The surface this binder covered was a long stretch of helices, lined with leucines, isoleucines and alanines and edged with charged side chains. It belonged to the flagellar protein FlgN from Agromyces tardus.

The target sequence was: MLPGAPLDEHAIDLLREQLAALDRLRIGVLDELPALAPPDVIREWRSSAADRCSERIRELNADAHWIGEHLHDAALALRHRIDEVEAQLAERRAAAALAAASVATPPSEGWRWTTG

Our first template, a three-helix minibinder of 70 residues, was: SLEEDLMKILDAADKFFENLEKAYKEIKELKEKANPKIKEKLEKILKVMEKLLNSGNQEEVKKIKEEIKQ

Backbone model:
Amino acid sequence: MLPGAPLDEHAIDLLREQLAALDRLRIGVLDELPALAPPDVIREWRSSAADRCSERIRELNADAHWIGEHLHDAALALRHRIDEVEAQLAERRAAAALAAASVATPPSEGWRWTTG
Amino acid sequence: SLEEDLMKILDAADKFFENLEKAYKEIKELKEKANPKIKEKLEKILKVMEKLLNSGNQEEVKKIKEEIKQ
């Protein structure tokens, strides 16, 4: 049995840093996609170079979309993990607040036991 | 001009590969810190990125750019 690592604000901060990095990387991969649009302009350039260019741009566009979608999927999974951790922390804080309220009424245990 | 427009597209492809190389290195670092579920997703992405970086398409873009300049 492994002791569980406690959930805290530092764990949430680390997960948020990872999410921000994923979002930044997704944006960077997709940054050039508008310029890699289907090659209407290449249609007027009739040569073997134009055919190869069109084919390469189409391949890059497809691969960029694939990568972007899967980076988005990973970011979604991480956002769900962040939501889970935040809910667990809120639950823990509510339990601590309830326990603290119970301690405010001290028990009178020292006086009640003389019979044994 | 047509040549200018074609070069813009090929320059964007060059920038895409630059961004892909940077992203590849950073995702490898994130993978090592990620939980198992996220790590698995990142591994799939890294395999596709690596395949693309090793495909020869980056060199083909350079070759086509030189042909257009002729």

Every structure and outcome here came from a structural model, so take them as plausible predictions that no experiment has checked.

We began with N19L in the binder's first helix, and predicted binding became much weaker. Asn19 had rested against the target's Gly28 and hydrogen-bonded to its backbone. A leucine side chain cannot make that bond, which may have mattered, although the variant could not be placed reliably on the target.

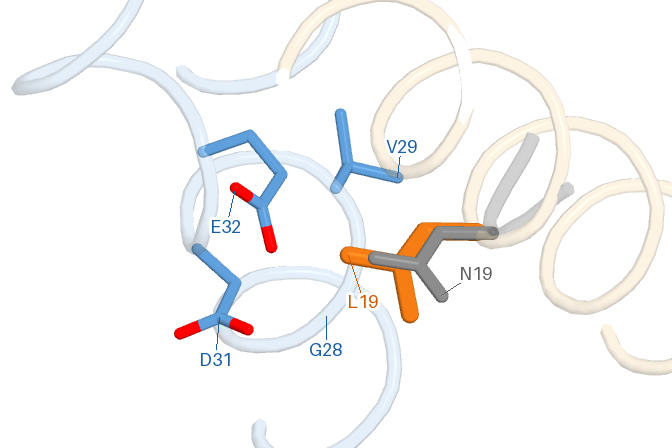
N19L is overlaid on the template's pose near target Gly28 and Glu32, with the old side chain gray, the new one orange and target residues blue. Throughout, dashed lines are the polar contacts of just the one model drawn; the text counts only contacts that most of the models share.

The second round paired E26M in the first helix with K44V in the second, and gave weaker predicted binding. Glu26 had formed a salt bridge with target Arg24, while Lys44 had only grazed target Trp66. Losing the charge pair was a possible cause, but the changes came together and the new pose was uncertain.

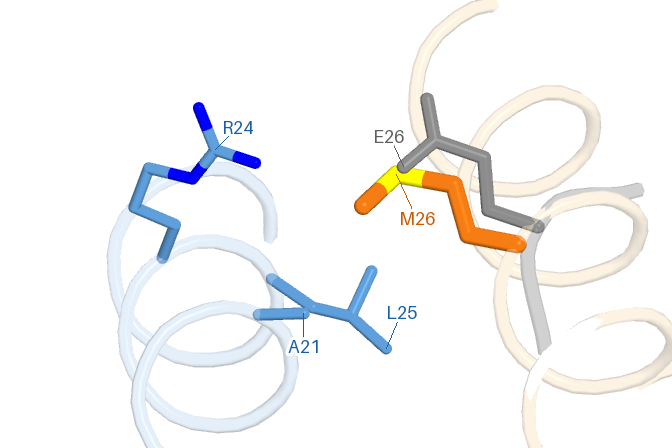
E26M is shown with target Ala21, Arg24 and Leu25.

Next came L6I and K37E, which made predicted binding much stronger. In the first helix, Leu6 had touched target Ile42 and Trp45, and isoleucine kept only the tryptophan. In the second helix, Lys37 had lacked a steady partner, and glutamate just brushed target Ala77. These contacts did not explain the gain. Both changes entered the template.

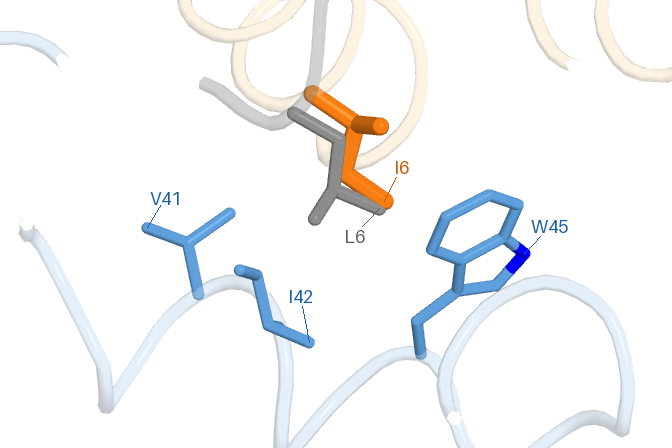
L6I is shown with target Val41, Ile42 and Trp45.

With F16Y and I45V, predicted binding was far weaker than for that new template. Tyr16 kept the phenylalanine's contacts with target Leu60 and Ala64 and added a hydrogen bond to the backbone of target Val29, but binder Asn19 lost its bond to target Gly28. Val45, in the second helix, still met target His70 and Leu71. The hydroxyl may have shifted the first helix, or the smaller valine may have fitted loosely.

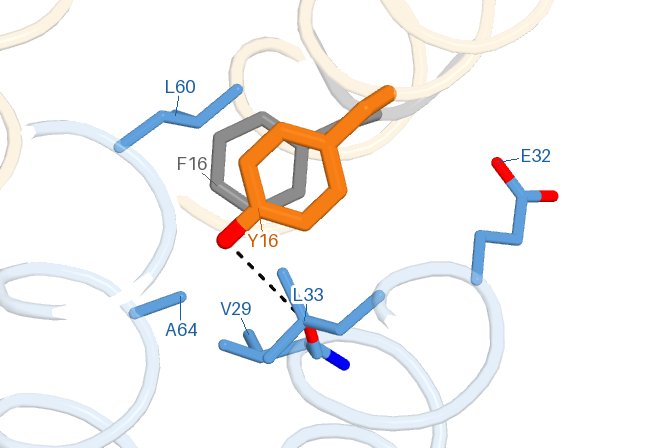
F16Y appears among target Val29, Leu60 and Ala64.

Round five tried I9Y alone, and predicted binding weakened sharply. From the first helix, Ile9 had nestled against target Pro38, Ile42 and Ile57. Tyrosine kept the last of these but otherwise lay against target Ala35, Leu36 and Pro39, suggesting that the ring did not fit where the branched side chain had.

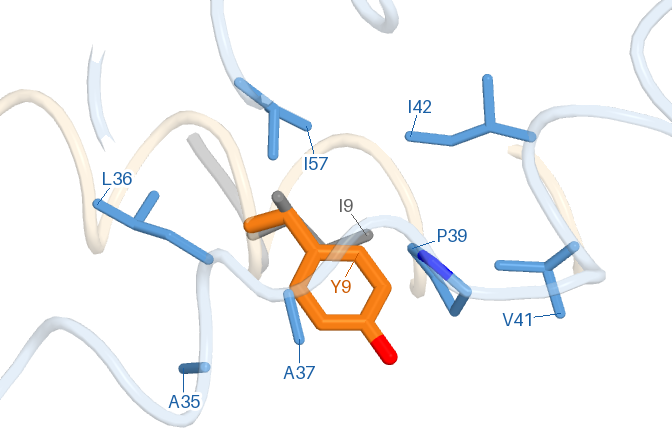
I9Y is drawn with target Ala35, Leu36, Pro39, Ile42 and Ile57.

Combining I9M with E67Y also left predicted binding much weaker, with no dependable pose. Methionine replaced a compact side chain with a flexible one, while tyrosine removed a salt bridge between the binder's third helix and target Arg52. Either could have been responsible.

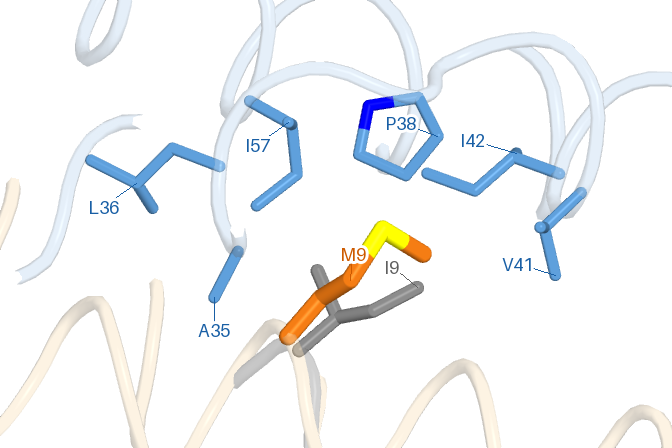
I9M is drawn with target Pro38, Ile42 and Ile57.

Round seven brought L2M and K41E, and predicted binding grew stronger. Near the binder's amino terminus, Met2 kept the leucine's contacts with target Glu44 and Trp45 but not Val41. In the second helix, Lys41 had lain against target Ala74 and Ala77, whereas Glu41 met target His70 and Ala74, close to the like charge of Asp73. Binder Asn35, in a loop, gained contact with target Leu15 and a backbone hydrogen bond to target Gln18, while contacts with target Ala21 and Ala77 were lost elsewhere. Perhaps the binder had settled a little differently. Both changes were carried forward, with neither singled out.

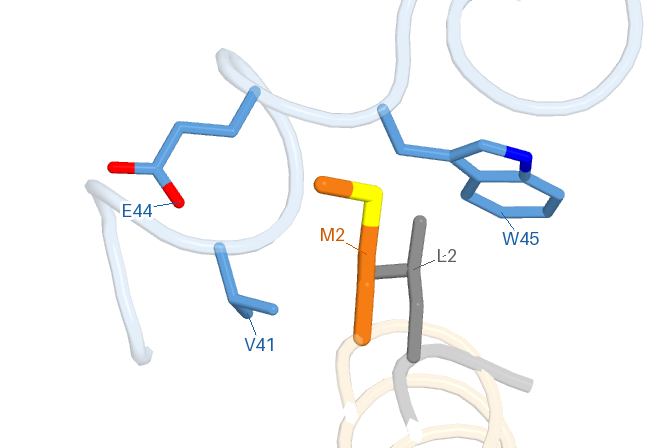
L2M sits beside target Val41, Glu44 and Trp45.

D5E and A13P, both in the first helix, produced much weaker predicted binding. Asp5 had leaned on target Val41, which glutamate hardly reached. Pro13 met target Leu36 and Leu60 more fully than alanine had, but binder Ile9 lost target Ile57 amid other shifts. Proline lacks the backbone hydrogen that a helix uses, so distortion was a reasonable suspicion.

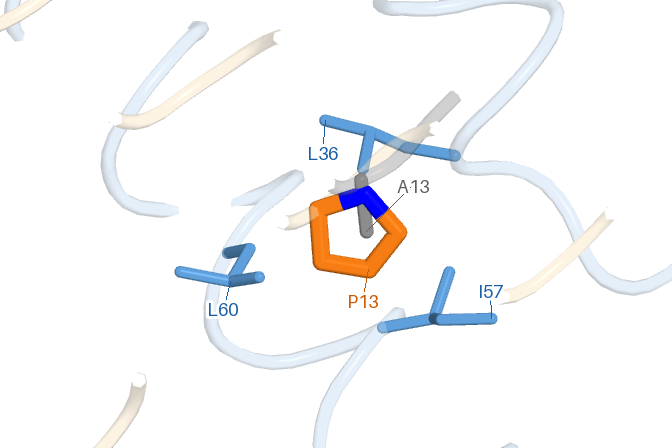
A13P is shown with target Leu36, Ile57 and Leu60.

Predicted binding was also far weaker for I6V with E67Y. Ile6 had been touching target Val41 and Trp45, and valine offered less hydrophobic surface, while tyrosine again removed the bridge to target Arg52. The model found no convincing arrangement. Both rounds containing E67Y had now gone badly, though neither isolated it.

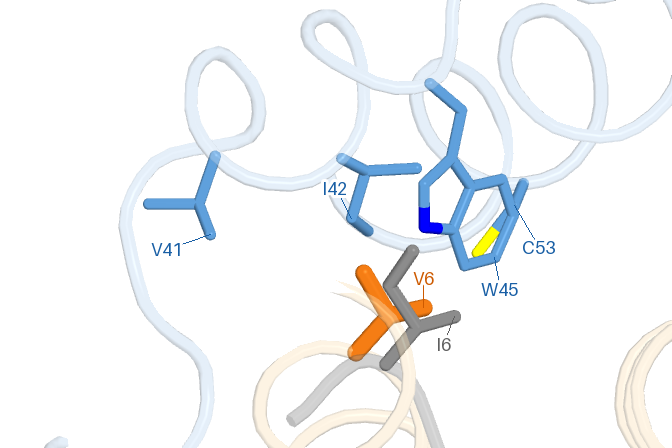
I6V appears with target Val41, Ile42 and Trp45.

Round ten, E37D with E60K, greatly weakened predicted binding. Glu37 had only skimmed target Arg81, but Glu60 in the third helix had paired with target Arg52 and lain against Arg56. A lysine facing those arginines would probably be repelled, although the variant's pose was too uncertain to confirm it.

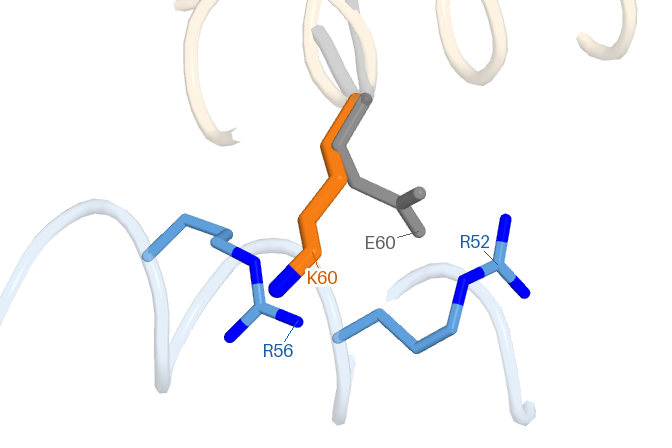
E60K is overlaid on the template's pose beside target Arg52 and Arg56.

I9Y then returned on the updated template, and again predicted binding was much weaker. The ring kept target Ile57 but left Ile42 for the target's stretch from Ala35 to Pro38. Binder Ala12, Phe16 and Val48 also lost contacts, as though making room for tyrosine had disturbed the wider interface.

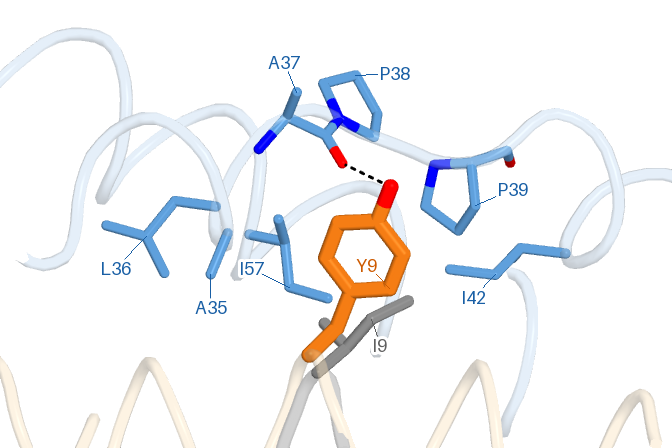
I9Y is shown with target Ala35 through Pro39, Ile42 and Ile57.

D5E together with L52F made for far weaker predicted binding and an unresolved pose. Asp5 had touched target Val41, and Leu52, in the second helix, had rested on target Asp63. Both replacements were larger, so crowding at either site was possible.

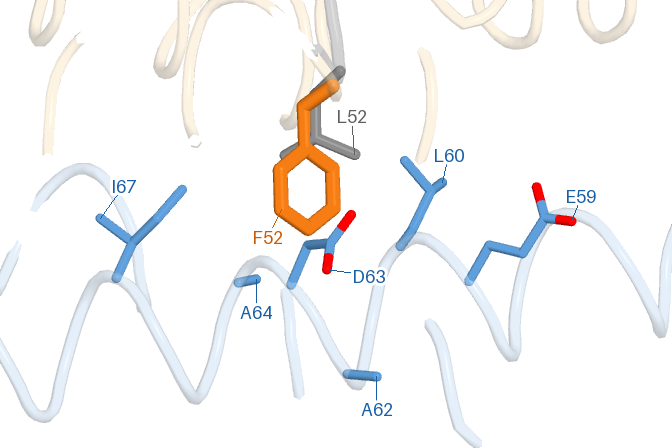
L52F is overlaid on the template's pose near target Leu60, Asp63 and Ile67.

In round thirteen, I6K and L52P weakened predicted binding by a wide margin. Lys6 kept target Trp45 but gave up Val41, and Pro52 still touched target Asp63. Binder Met2 lost target Trp45, and binder Ile9 traded target Ile42 for Val41. A charge in this hydrophobic patch and a proline in the second helix were both plausible liabilities.

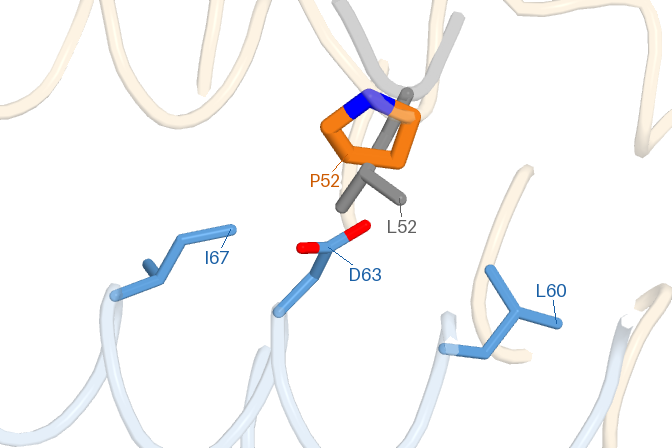
L52P is drawn with target Leu60, Asp63 and Ile67.

M2K left predicted binding about the same. Methionine had touched target Glu44 and Trp45, whereas lysine dropped the tryptophan and formed a salt bridge with the glutamate. The two effects may have cancelled, and the template kept Met2.

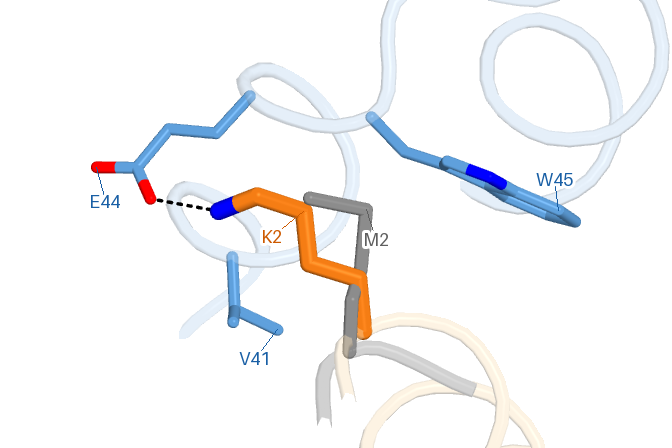
M2K sits beside target Val41, Glu44 and Trp45.

After E26F and P36G, predicted binding was much weaker, and the binder's placement was unclear. Phenylalanine could not maintain the bridge from Glu26 to target Arg24. Pro36 had made no lasting target contact, but glycine might have loosened the start of the second helix.

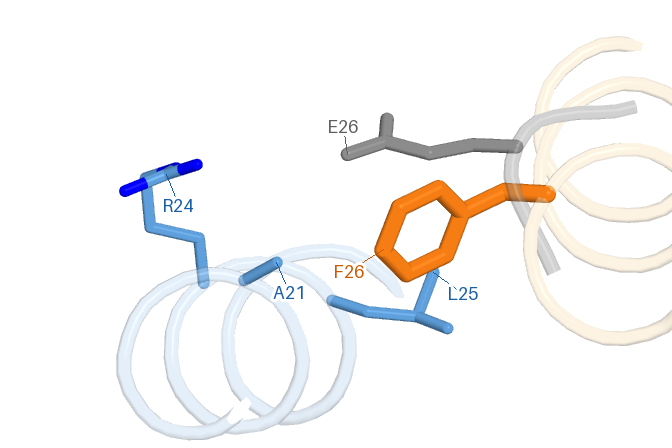
E26F appears with target Ala21, Arg24 and Leu25.

The loop change N35D made no appreciable difference to predicted binding. Aspartate preserved the contact with target Leu15 and the backbone bond to target Gln18, and added a salt bridge to target Arg81. Charge pairs exposed to water often contribute little, which may have applied here. Asn35 stayed.

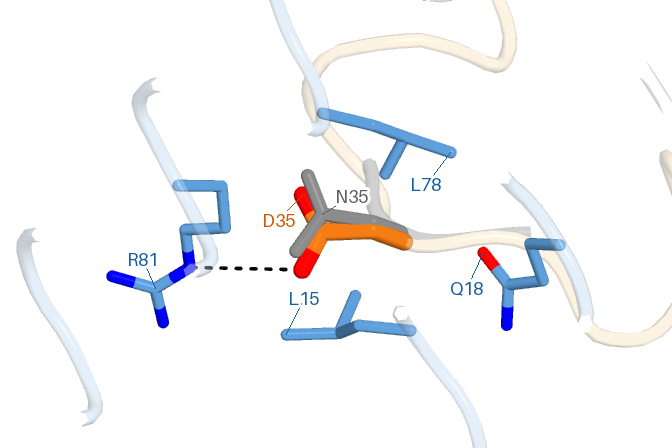
N35D is shown with target Leu15, Gln18 and Arg81.

Round seventeen introduced A23W in the first helix, and predicted binding became stronger. Alanine had scarcely reached target Leu25 and Val29, while tryptophan spread across target Leu25, Gly28, Val29 and Glu32. Glycine has no side chain, so the target probably offered room for a broad ring. Binder Lys15 also gained a salt bridge to target Glu32. Binder Asn19 lost its bond to target Gly28, so that bond was apparently dispensable in this setting. Trp23 joined the template.

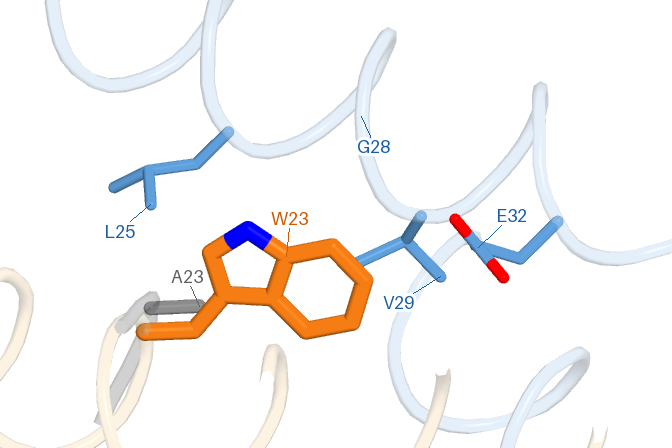
A23W is drawn with target Leu25, Gly28, Val29 and Glu32.

With A13L and E41K, predicted binding was essentially unchanged. Leu13 made firmer contact with target Ile57 than alanine had, but binder Ile9 lost that same partner and binder Leu10 lost target Cys53. Lys41 turned the like-charge encounter with target Asp73 into a salt bridge. Gains and losses may have balanced, and neither change was kept.

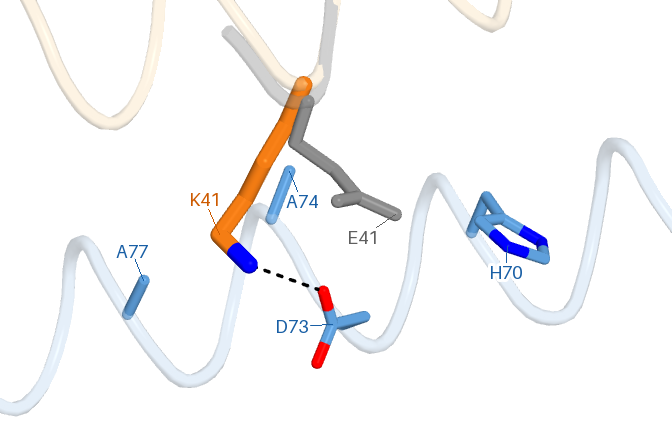
E41K appears with target His70, Asp73, Ala74 and Ala77.

I45E resulted in much weaker predicted binding. Ile45 had sat against target His70 and Leu71, and the glutamate variant had no trustworthy pose. The likely cost was burying a charge where a hydrophobic side chain had been.

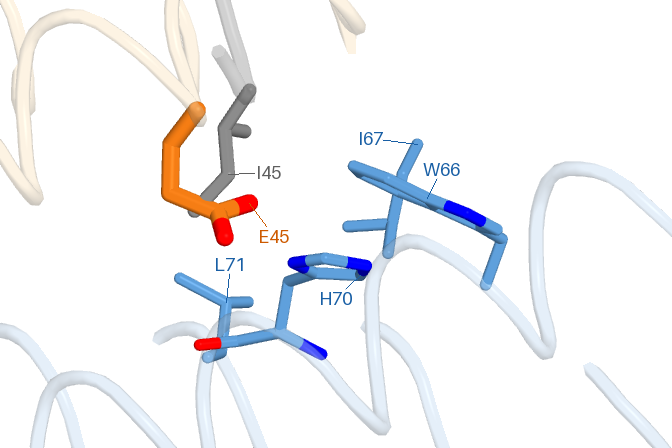
I45E is shown with target Trp66, Ile67, His70 and Leu71.

The best design was therefore the template from round seventeen, carrying L2M, L6I, A23W, K37E and K41E. Its interface was modelled with confidence, and its predicted binding was much stronger than at the start.

Its sequence was: SMEEDIMKILDAADKFFENLEKWYKEIKELKEKANPEIKEELEKILKVMEKLLNSGNQEEVKKIKEEIKQ

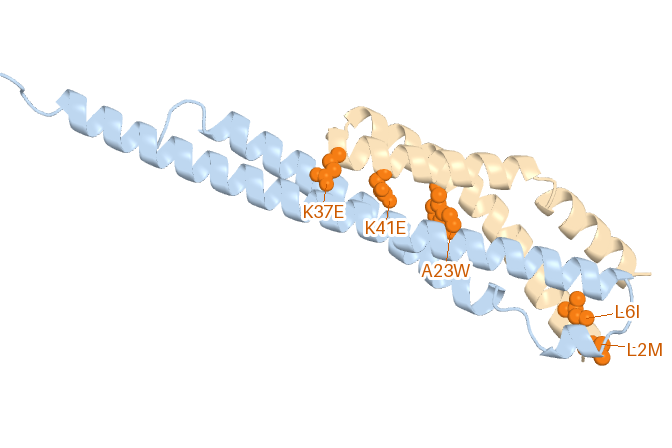
The whole final complex has the target in pale blue and the binder in pale orange, with side chains that differ from the start as orange spheres.

So what did this target want? The predictions favored a long hydrophobic face. On the binder's first helix, that meant Ile6 against target Trp45, a compact Ile9 between target Ile42 and Ile57, Phe16 over target Leu60 and Ala64, and a broad Trp23 above target Gly28, the only gain traced to a single change. On the second helix, it meant a nonpolar Ile45 against target His70 and Leu71.

At the edges, the predictions favored keeping acidic residues at binder positions 60 and 67, facing target Arg52, and at position 26, although that evidence came from paired changes and Glu26 no longer bridged to target Arg24 in the final model. Binder positions 2 and 35 tolerated charge, but their new salt bridges brought no clear benefit. The things to avoid were tyrosine at binder position 9, leucine at 19 and glutamate at 45, and, less certainly, prolines within the helices or a positive charge facing the target's arginines.